# A nanobody against L-rhamnose mutarotase, variant by variant

We begin with a nanobody of 123 residues, sitting against L-rhamnose mutarotase from Actinomycetes with all three CDR loops and part of its framework.

The target: MVQRYGMLIRLRPERREEYLRLHAAVWPAVERTLREANIRNFSIFLHDDLLFGYYEYVGEDHDADQARIAADPETQRWWKLTDPCQESLSPREGGAWWTPMEEVWHLAPESLVDEEAP

The starting nanobody: EVQLLESGGGEVQPGGSLRLSCAASGFTGPPAFMSWYRQAPGKQREWVSTIRFTGTANYAESVKGRFTISRDNAKNTLYLQMSSLRAEDTAVYYCATSFGWSSYNDESGFKYWGQGTLVTVKP

Predicted starting complex, target first:
Amino acid sequence: MVQRYGMLIRLRPERREEYLRLHAAVWPAVERTLREANIRNFSIFLHDDLLFGYYEYVGEDHDADQARIAADPETQRWWKLTDPCQESLSPREGGAWWTPMEEVWHLAPESLVDEEAP
Amino acid sequence: EVQLLESGGGEVQPGGSLRLSCAASGFTGPPAFMSWYRQAPGKQREWVSTIRFTGTANYAESVKGRFTISRDNAKNTLYLQMSSLRAEDTAVYYCATSFGWSSYNDESGFKYWGQGTLVTVKP
Repeated sequence: MVQRYGMLIRLRPERREEYLRLHAAVWPAVERTLREANIRNFSIFLHDDLLFGYYEYVGEDHDADQARIAADPETQRWWKLTDPCQESLSPREGGAWWTPMEEVWHLAPESLVDEEAP
Repeated sequence: EVQLLESGGGEVQPGGSLRLSCAASGFTGPPAFMSWYRQAPGKQREWVSTIRFTGTANYAESVKGRFTISRDNAKNTLYLQMSSLRAEDTAVYYCATSFGWSSYNDESGFKYWGQGTLVTVKP
């Protein structure tokens, strides 16, 4: 079963060049940790000062896999570089670091539509 | 089993200081977020401060400049240093945590909460 996650965060304008440089060559250990945590199809899009993240989760326990990501030393070092480039959308109101989004519609992949669709 | 235990509450005079602690146990890794919330008698619970495991912290406007949040990831312990305390800071203070690095949480998404510790600022 695939679960989909959409999320938003602000990119600090003065750190835009650094953020883009970092993501042009994401560390292999960070990418491996994400894949081992059952993250697939992870994209980050930029418009103005907004970063829009999307990924698909194919695991069985999202919270446990998130804890696995957070425990990785290479990921922790990576986040110390990316955190200063980012700012929560609601820093004064107790919002999450990345703001979660509600999925309001999804078009299933063609292979799923071809299987047992009425 | 995950548990959060707050301590350090008590009575202080206006302008005084207190340091709250929250010991977290039963986690397999450091929580992505640790937060303080508070609830005054007859009021809704309100957010006070949040800190990421990286040390990045945010504060409610009402406490900015007076409160400092910190955490010790090796001990899984969250702290709140409170200074320049006022009568309106009187409340039960709660610790809360979440794990999502992608920040898939808000107050409704915090999975684990402590029982609270009372802070009373008396004239």

Every structure and binding change here is a computer prediction, and none is measured. Numbering runs sequentially along each chain, without an antibody scheme.

In the binder's CDR2, Arg52 forms a salt bridge with target Asp83, Thr54 hydrogen-bonds to the same carboxylate, and Phe53 rests on target Gln76 and Trp79. Phe33 of CDR1 leans on target Trp97, and framework Trp47 covers the target loop from Arg92 to Gly94. CDR3 brings the aromatic Phe99, Trp101 and Tyr104, along with Lys111, which pairs with target Asp63.

We compare each variant with the current lead, the best design so far, from which it is made.

## Pro30 to Thr

Here's what Pro30 to Thr does to this binder: it lowers predicted affinity. The CDR1 proline only grazes target Ala70 and Gln76, and the variant cannot be placed reliably. Proline restricts the backbone, so its value here may lie in shaping the loop.

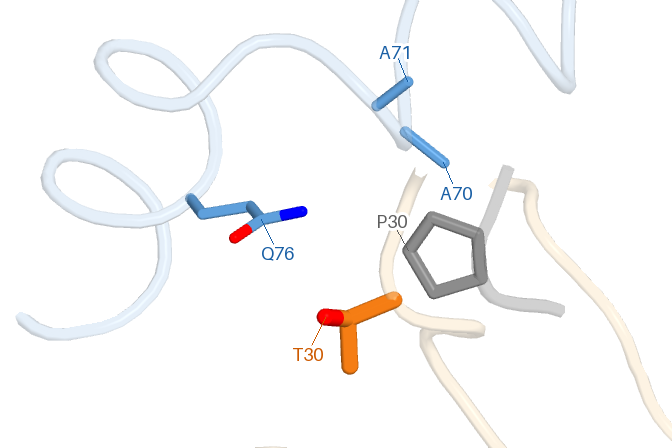
Pro30 to Thr, with the old side chain gray, the new one orange, and target Ala70, Ala71 and Gln76 blue. The close-ups each come from a single predicted structure, whose polar contacts are dashed; only those that persist from model to model count as bonds in the text.

## Asn58 to Phe

With Asn58 to Phe, the modelled grip on the target loosens. This CDR2 asparagine lies against target Pro91. A phenyl ring may be too bulky beside that loop, though we have no dependable pose to check.

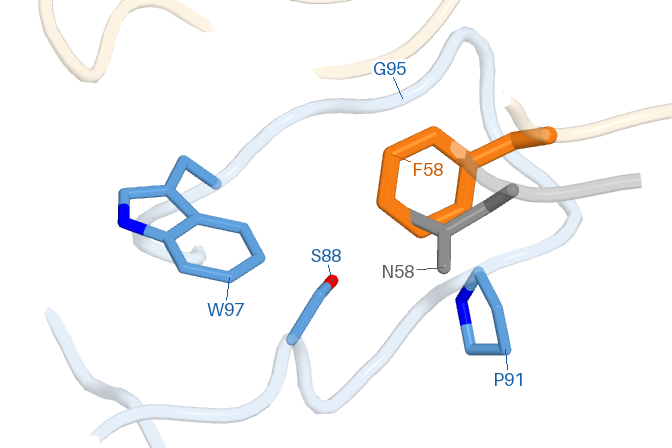
Asn58 to Phe, with target Ser88, Pro91, Gly95 and Trp97.

## Thr54 to Tyr

The Thr54 to Tyr variant underperforms the current lead in predicted binding. In CDR2, the threonine fits against target Trp79 while hydrogen-bonding to Asp83. The new pose is uncertain, but tyrosine holds its hydroxyl much farther out and probably cannot do both jobs.

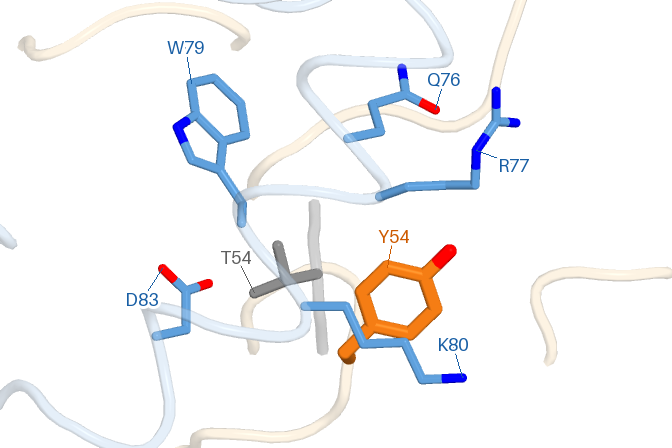
Thr54 to Tyr, with target Trp79, Lys80 and Asp83.

## Gly100 to Ser and Ser102 to Thr

Here's what Gly100 to Ser and Ser102 to Thr do together in CDR3: they raise predicted affinity. Position 100 skims target Gln66 before and after. Ser102 brushes target Met7, Tyr55, Gln66 and Trp98, whereas Thr102 settles against Trp98. Elsewhere, binder Lys64 meets target Arg92, and binder Tyr104 leaves target Pro100.

Threonine's extra methyl may suit the indole ring, and replacing glycine may steady the loop. We carry both substitutions forward.

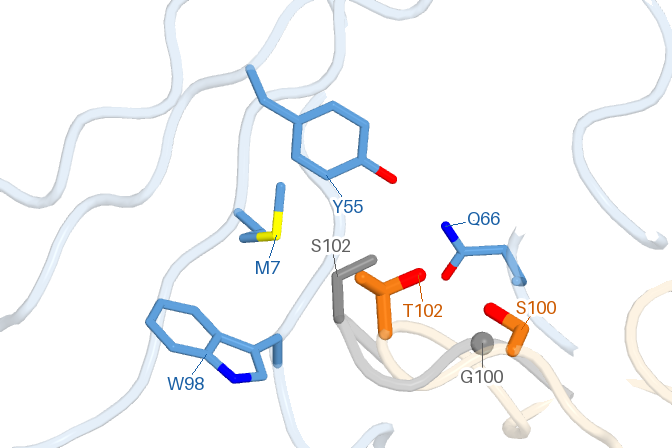
Gly100 to Ser and Ser102 to Thr, with target Met7, Tyr55, Gln66 and Trp98.

## Thr102 to Ser

When Thr102 goes back to Ser, the computed grip stays about the same. Serine keeps the contact with target Trp98 and adds hydrogen bonds to Gln66 and, backbone to backbone, to Trp98. Binder Glu61 replaces Lys64 against target Arg92.

So the methyl looks dispensable, which suggests that Ser100 accounts for much of the preceding gain. The current lead keeps Thr102.

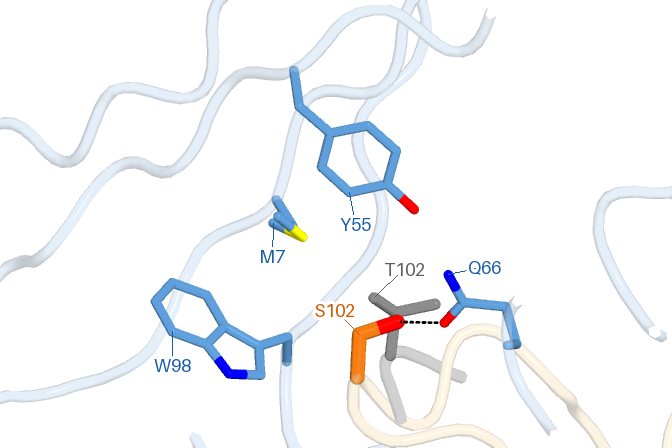
Thr102 to Ser, with target Met7, Tyr55, Gln66 and Trp98.

## Pro30 to Thr, with Ser100 and Thr102 in place

In this background, Pro30 to Thr falls short of the current lead in predicted binding. Where proline hardly reaches target Gln76, threonine makes a backbone hydrogen bond to it. But binder Arg52 loses its packing against target Asp83, as does binder Trp101 against target Met7. Those losses may outweigh the new bond.

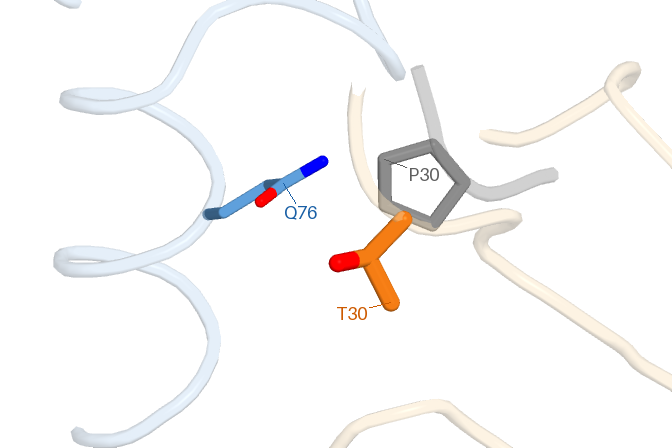
Pro30 to Thr, with target Gln76.

## Tyr59 to Gln and Thr102 to Asp

Here's what Tyr59 to Gln with Thr102 to Asp does: it leaves expected affinity essentially unchanged. Position 59, in CDR2, stays at the fringe of target Pro91 and Arg92. Asp102 still lies against target Trp98, adding a bond between their backbones and a hydrogen bond to target Tyr55. Binder Tyr104 regains target Pro100, while binder Trp101 loses Met7.

In this pose, position 102 seems to accept several small polar residues. We keep neither substitution.

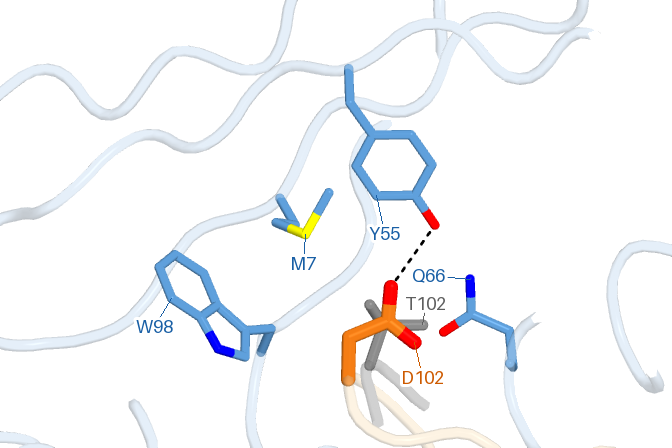
Thr102 to Asp, with target Met7, Tyr55, Gln66 and Trp98.

## Pro31 to Phe and Thr102 to Ser

With Pro31 to Phe and Thr102 to Ser, the predicted grip loosens. Neither residue at CDR1 position 31 holds a steady target contact, yet the binder shifts. Position 102 gives up target Trp98 for a glancing contact with His62. Binder Phe33 gains target Gly95 and Ala96, while binder Glu61 loses a salt bridge to target Arg92 and Lys64 also leaves that arginine.

Since Thr102 to Ser alone is neutral, we suspect Phe31 or the combination, perhaps through loop shape.

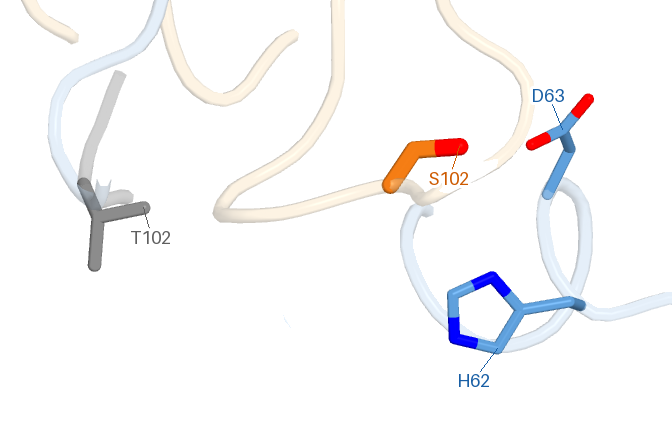
Thr102 to Ser, with the old binder laid onto the new pose beside target His62 and Asp63.

## Thr56 to Ser and Ser100 to Asp

The variant with Thr56 to Ser and Ser100 to Asp trails the current lead in modelled binding. In CDR2, Ser56 preserves threonine's hydrogen bond to target Asp83 but, lacking the methyl, loses Trp97. Asp100 only skirts target His62 and Gln66. Binder Thr54, Lys64 and Trp101 also lose packing. The smaller side chain, the added charge or both could be responsible.

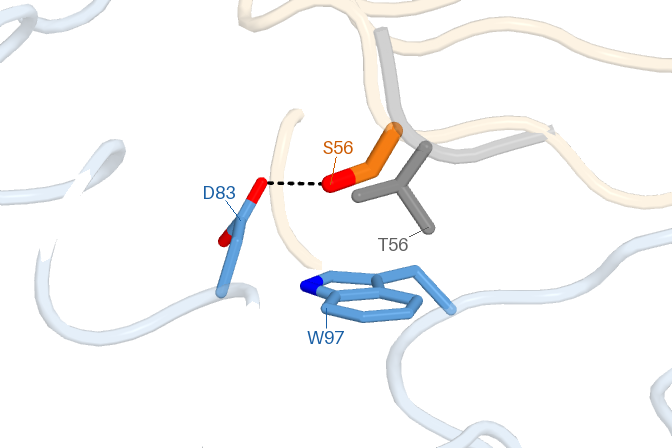
Thr56 to Ser, with target Asp83 and Trp97.

## Arg52 to Leu and Tyr104 to Leu

Here's what Arg52 to Leu and Tyr104 to Leu do: they lower predicted affinity sharply. Arg52 pairs with target Asp83 and lies along Trp97, while Tyr104 covers target Ala96 and Trp97. Leucine offers neither a charge nor an aromatic face. No trustworthy pose emerges, and we cannot divide the blame.

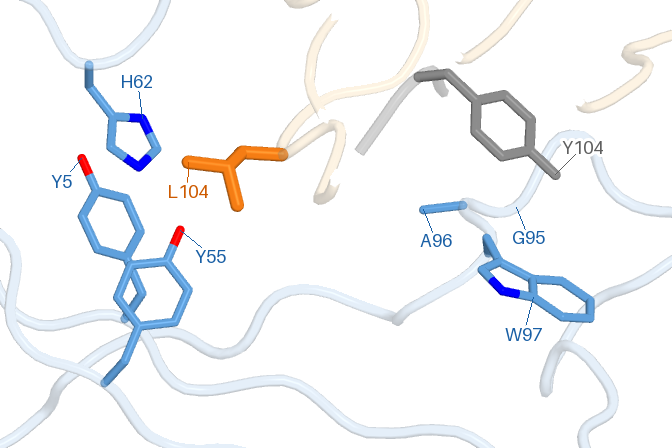
Tyr104 to Leu, with the variant laid onto the earlier design's pose near target Tyr5, Ala96 and Trp97.

## Arg52 to Asn

With Arg52 to Asn, the computed grip weakens. Asparagine still hydrogen-bonds to target Asp83, but the salt bridge and the Trp97 contact disappear. Binder Thr56 also leaves Trp97, and Lys64 and Trp101 lose packing. New contacts from binder Thr102 to target Tyr55 and binder Tyr104 to target Pro100 do not compensate. This single substitution suggests that arginine's charge and reach matter here.

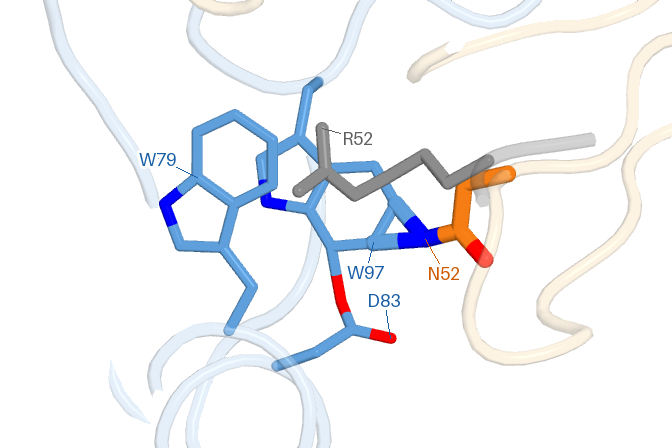
Arg52 to Asn, with target Trp79, Asp83 and Trp97.

## Arg52 to Val and Phe53 to His

The variant with Arg52 to Val and Phe53 to His falls far below the current lead in predicted binding. Valine cannot form the salt bridge to target Asp83, and histidine puts a more polar ring where phenylalanine meets target Gln76. Losing arginine is a plausible cause, but the pose is unresolved and histidine may contribute.

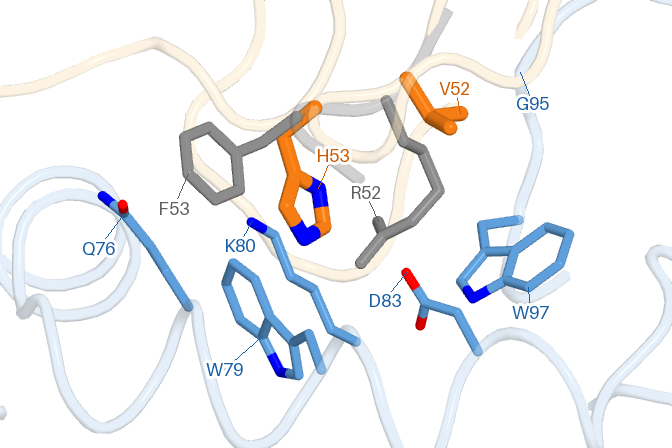
Arg52 to Val and Phe53 to His, with target Gln76, Trp79, Asp83 and Trp97.

## Thr54 to Asn and Ser103 to Val

Here's what Thr54 to Asn and Ser103 to Val do: they greatly reduce expected affinity. Thr54 nestles against target Trp79, Lys80 and Asp83, hydrogen-bonding to the last. Ser103, in CDR3, only brushes target Ala96 and Pro100. Disturbing the threonine seems the likelier cost, though without a reliable pose or separate variants we cannot clear the valine.

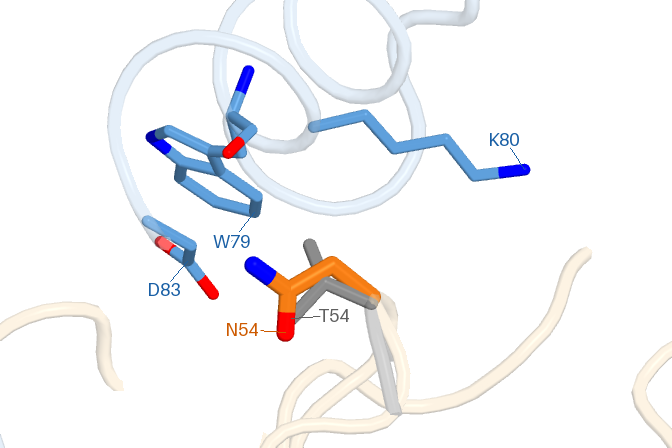
Thr54 to Asn, with the variant laid onto the earlier design's pose near target Trp79, Lys80 and Asp83.

## Pro30 to Thr and Phe53 to Val

With Pro30 to Thr and Phe53 to Val, the predicted grip tightens greatly. The binder shifts, and Thr30 now bonds backbone to backbone with target Ala67 and rests on Ala71. Val53 touches both target Gln76 and Trp79, where the current lead's phenylalanine reaches only Gln76. In CDR3, Phe99 gains target Asp63 and Ser100 hydrogen-bonds to target His62. In exchange, binder Phe33, Asn58 and Lys64 release target Trp97, Pro91 and Arg92, respectively.

Remember that Thr30 alone is unfavorable in this same background. Perhaps the smaller valine lets the binder settle where Thr30 becomes useful, although we never see Val53 alone. We carry both forward.

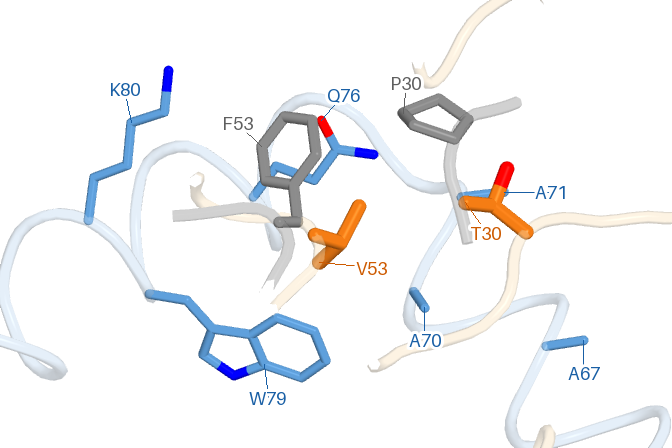
Pro30 to Thr and Phe53 to Val, with target Ala67, Ala71, Gln76 and Trp79.

## Phe99 to Tyr and Thr102 to Ser

The variant with Phe99 to Tyr and Thr102 to Ser underperforms the current lead in computed binding. Tyr99 keeps the ring's contacts with target Asp63 and Ala67. Ser102 stays against target Tyr5 and adds a hydrogen bond to His62, and binder Tyr104 gains target Pro100. However, binder Ser100 loses its own bond to His62, and binder Thr30 loses its backbone bond to Ala67. That trade may explain the drop, and either substitution could cause it.

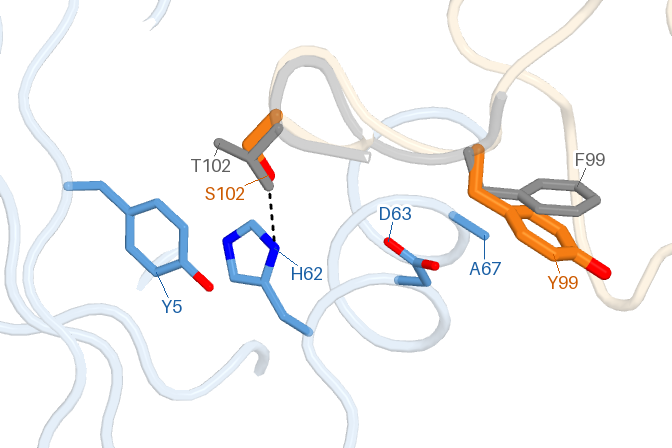
Phe99 to Tyr and Thr102 to Ser, with target Tyr5, His62, Asp63 and Ala67.

## Pro31 to Phe

Here's what Pro31 to Phe does on its own: it raises predicted affinity. Both residues scarcely reach target Ala70, so the contacts do not explain the gain. Earlier, beside Pro30 and paired with Ser102, this substitution accompanies a loss, so its effect may depend on the surrounding loop and pose. We keep it.

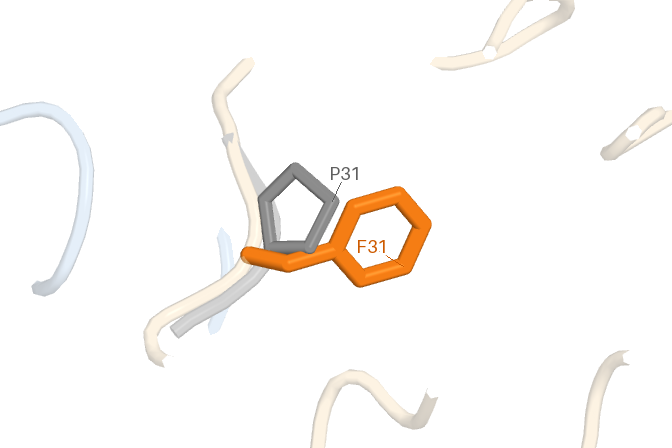
Pro31 to Phe, with no target residue close enough to be drawn.

## What this target wants from a binder

That variant is the best of the series, with predicted binding far better than the start. It carries Pro30 to Thr, Pro31 to Phe, Phe53 to Val, Gly100 to Ser and Ser102 to Thr.

Its sequence: EVQLLESGGGEVQPGGSLRLSCAASGFTGTFAFMSWYRQAPGKQREWVSTIRVTGTANYAESVKGRFTISRDNAKNTLYLQMSSLRAEDTAVYYCATSFSWTSYNDESGFKYWGQGTLVTVKP

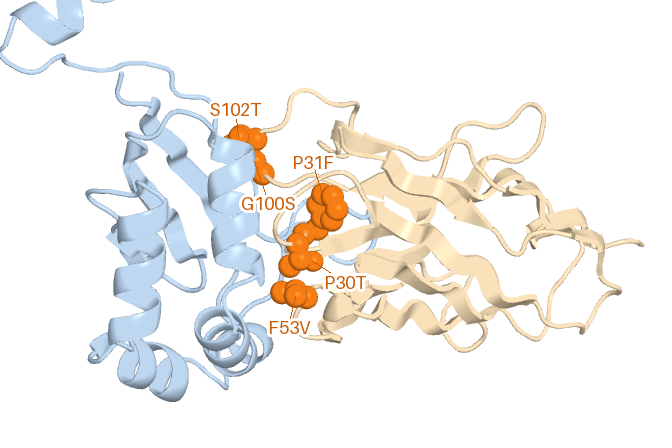
The whole final complex, with the target pale blue, the binder pale orange and the side chains that differ from the start as orange spheres.

The predictions favor a CDR2 built around target Asp83: a long, positive Arg52 that also reaches Trp97, and threonines at 54 and 56 for short-range hydrogen bonds. Against the target's helical surface, they favor a compact Val53 together with Thr30, and Phe31 once that pair is present.

In CDR3, they favor a small hydroxyl at 100 for target His62, Phe99 against Asp63 and Ala67, and a small polar residue at 102, with threonine the safest choice. Binder Trp101 lies against target Tyr5, Gly6, Met7, Tyr55 and Pro100, binder Trp47 covers the Arg92 loop, and binder Lys111 pairs with Asp63, though no variant tests these three.

The predictions argue against removing Arg52, putting large rings at 54 or 58, and introducing Thr30 by itself. They also favor judging a substitution across the whole interface, since a new hydrogen bond often comes with lost contacts elsewhere.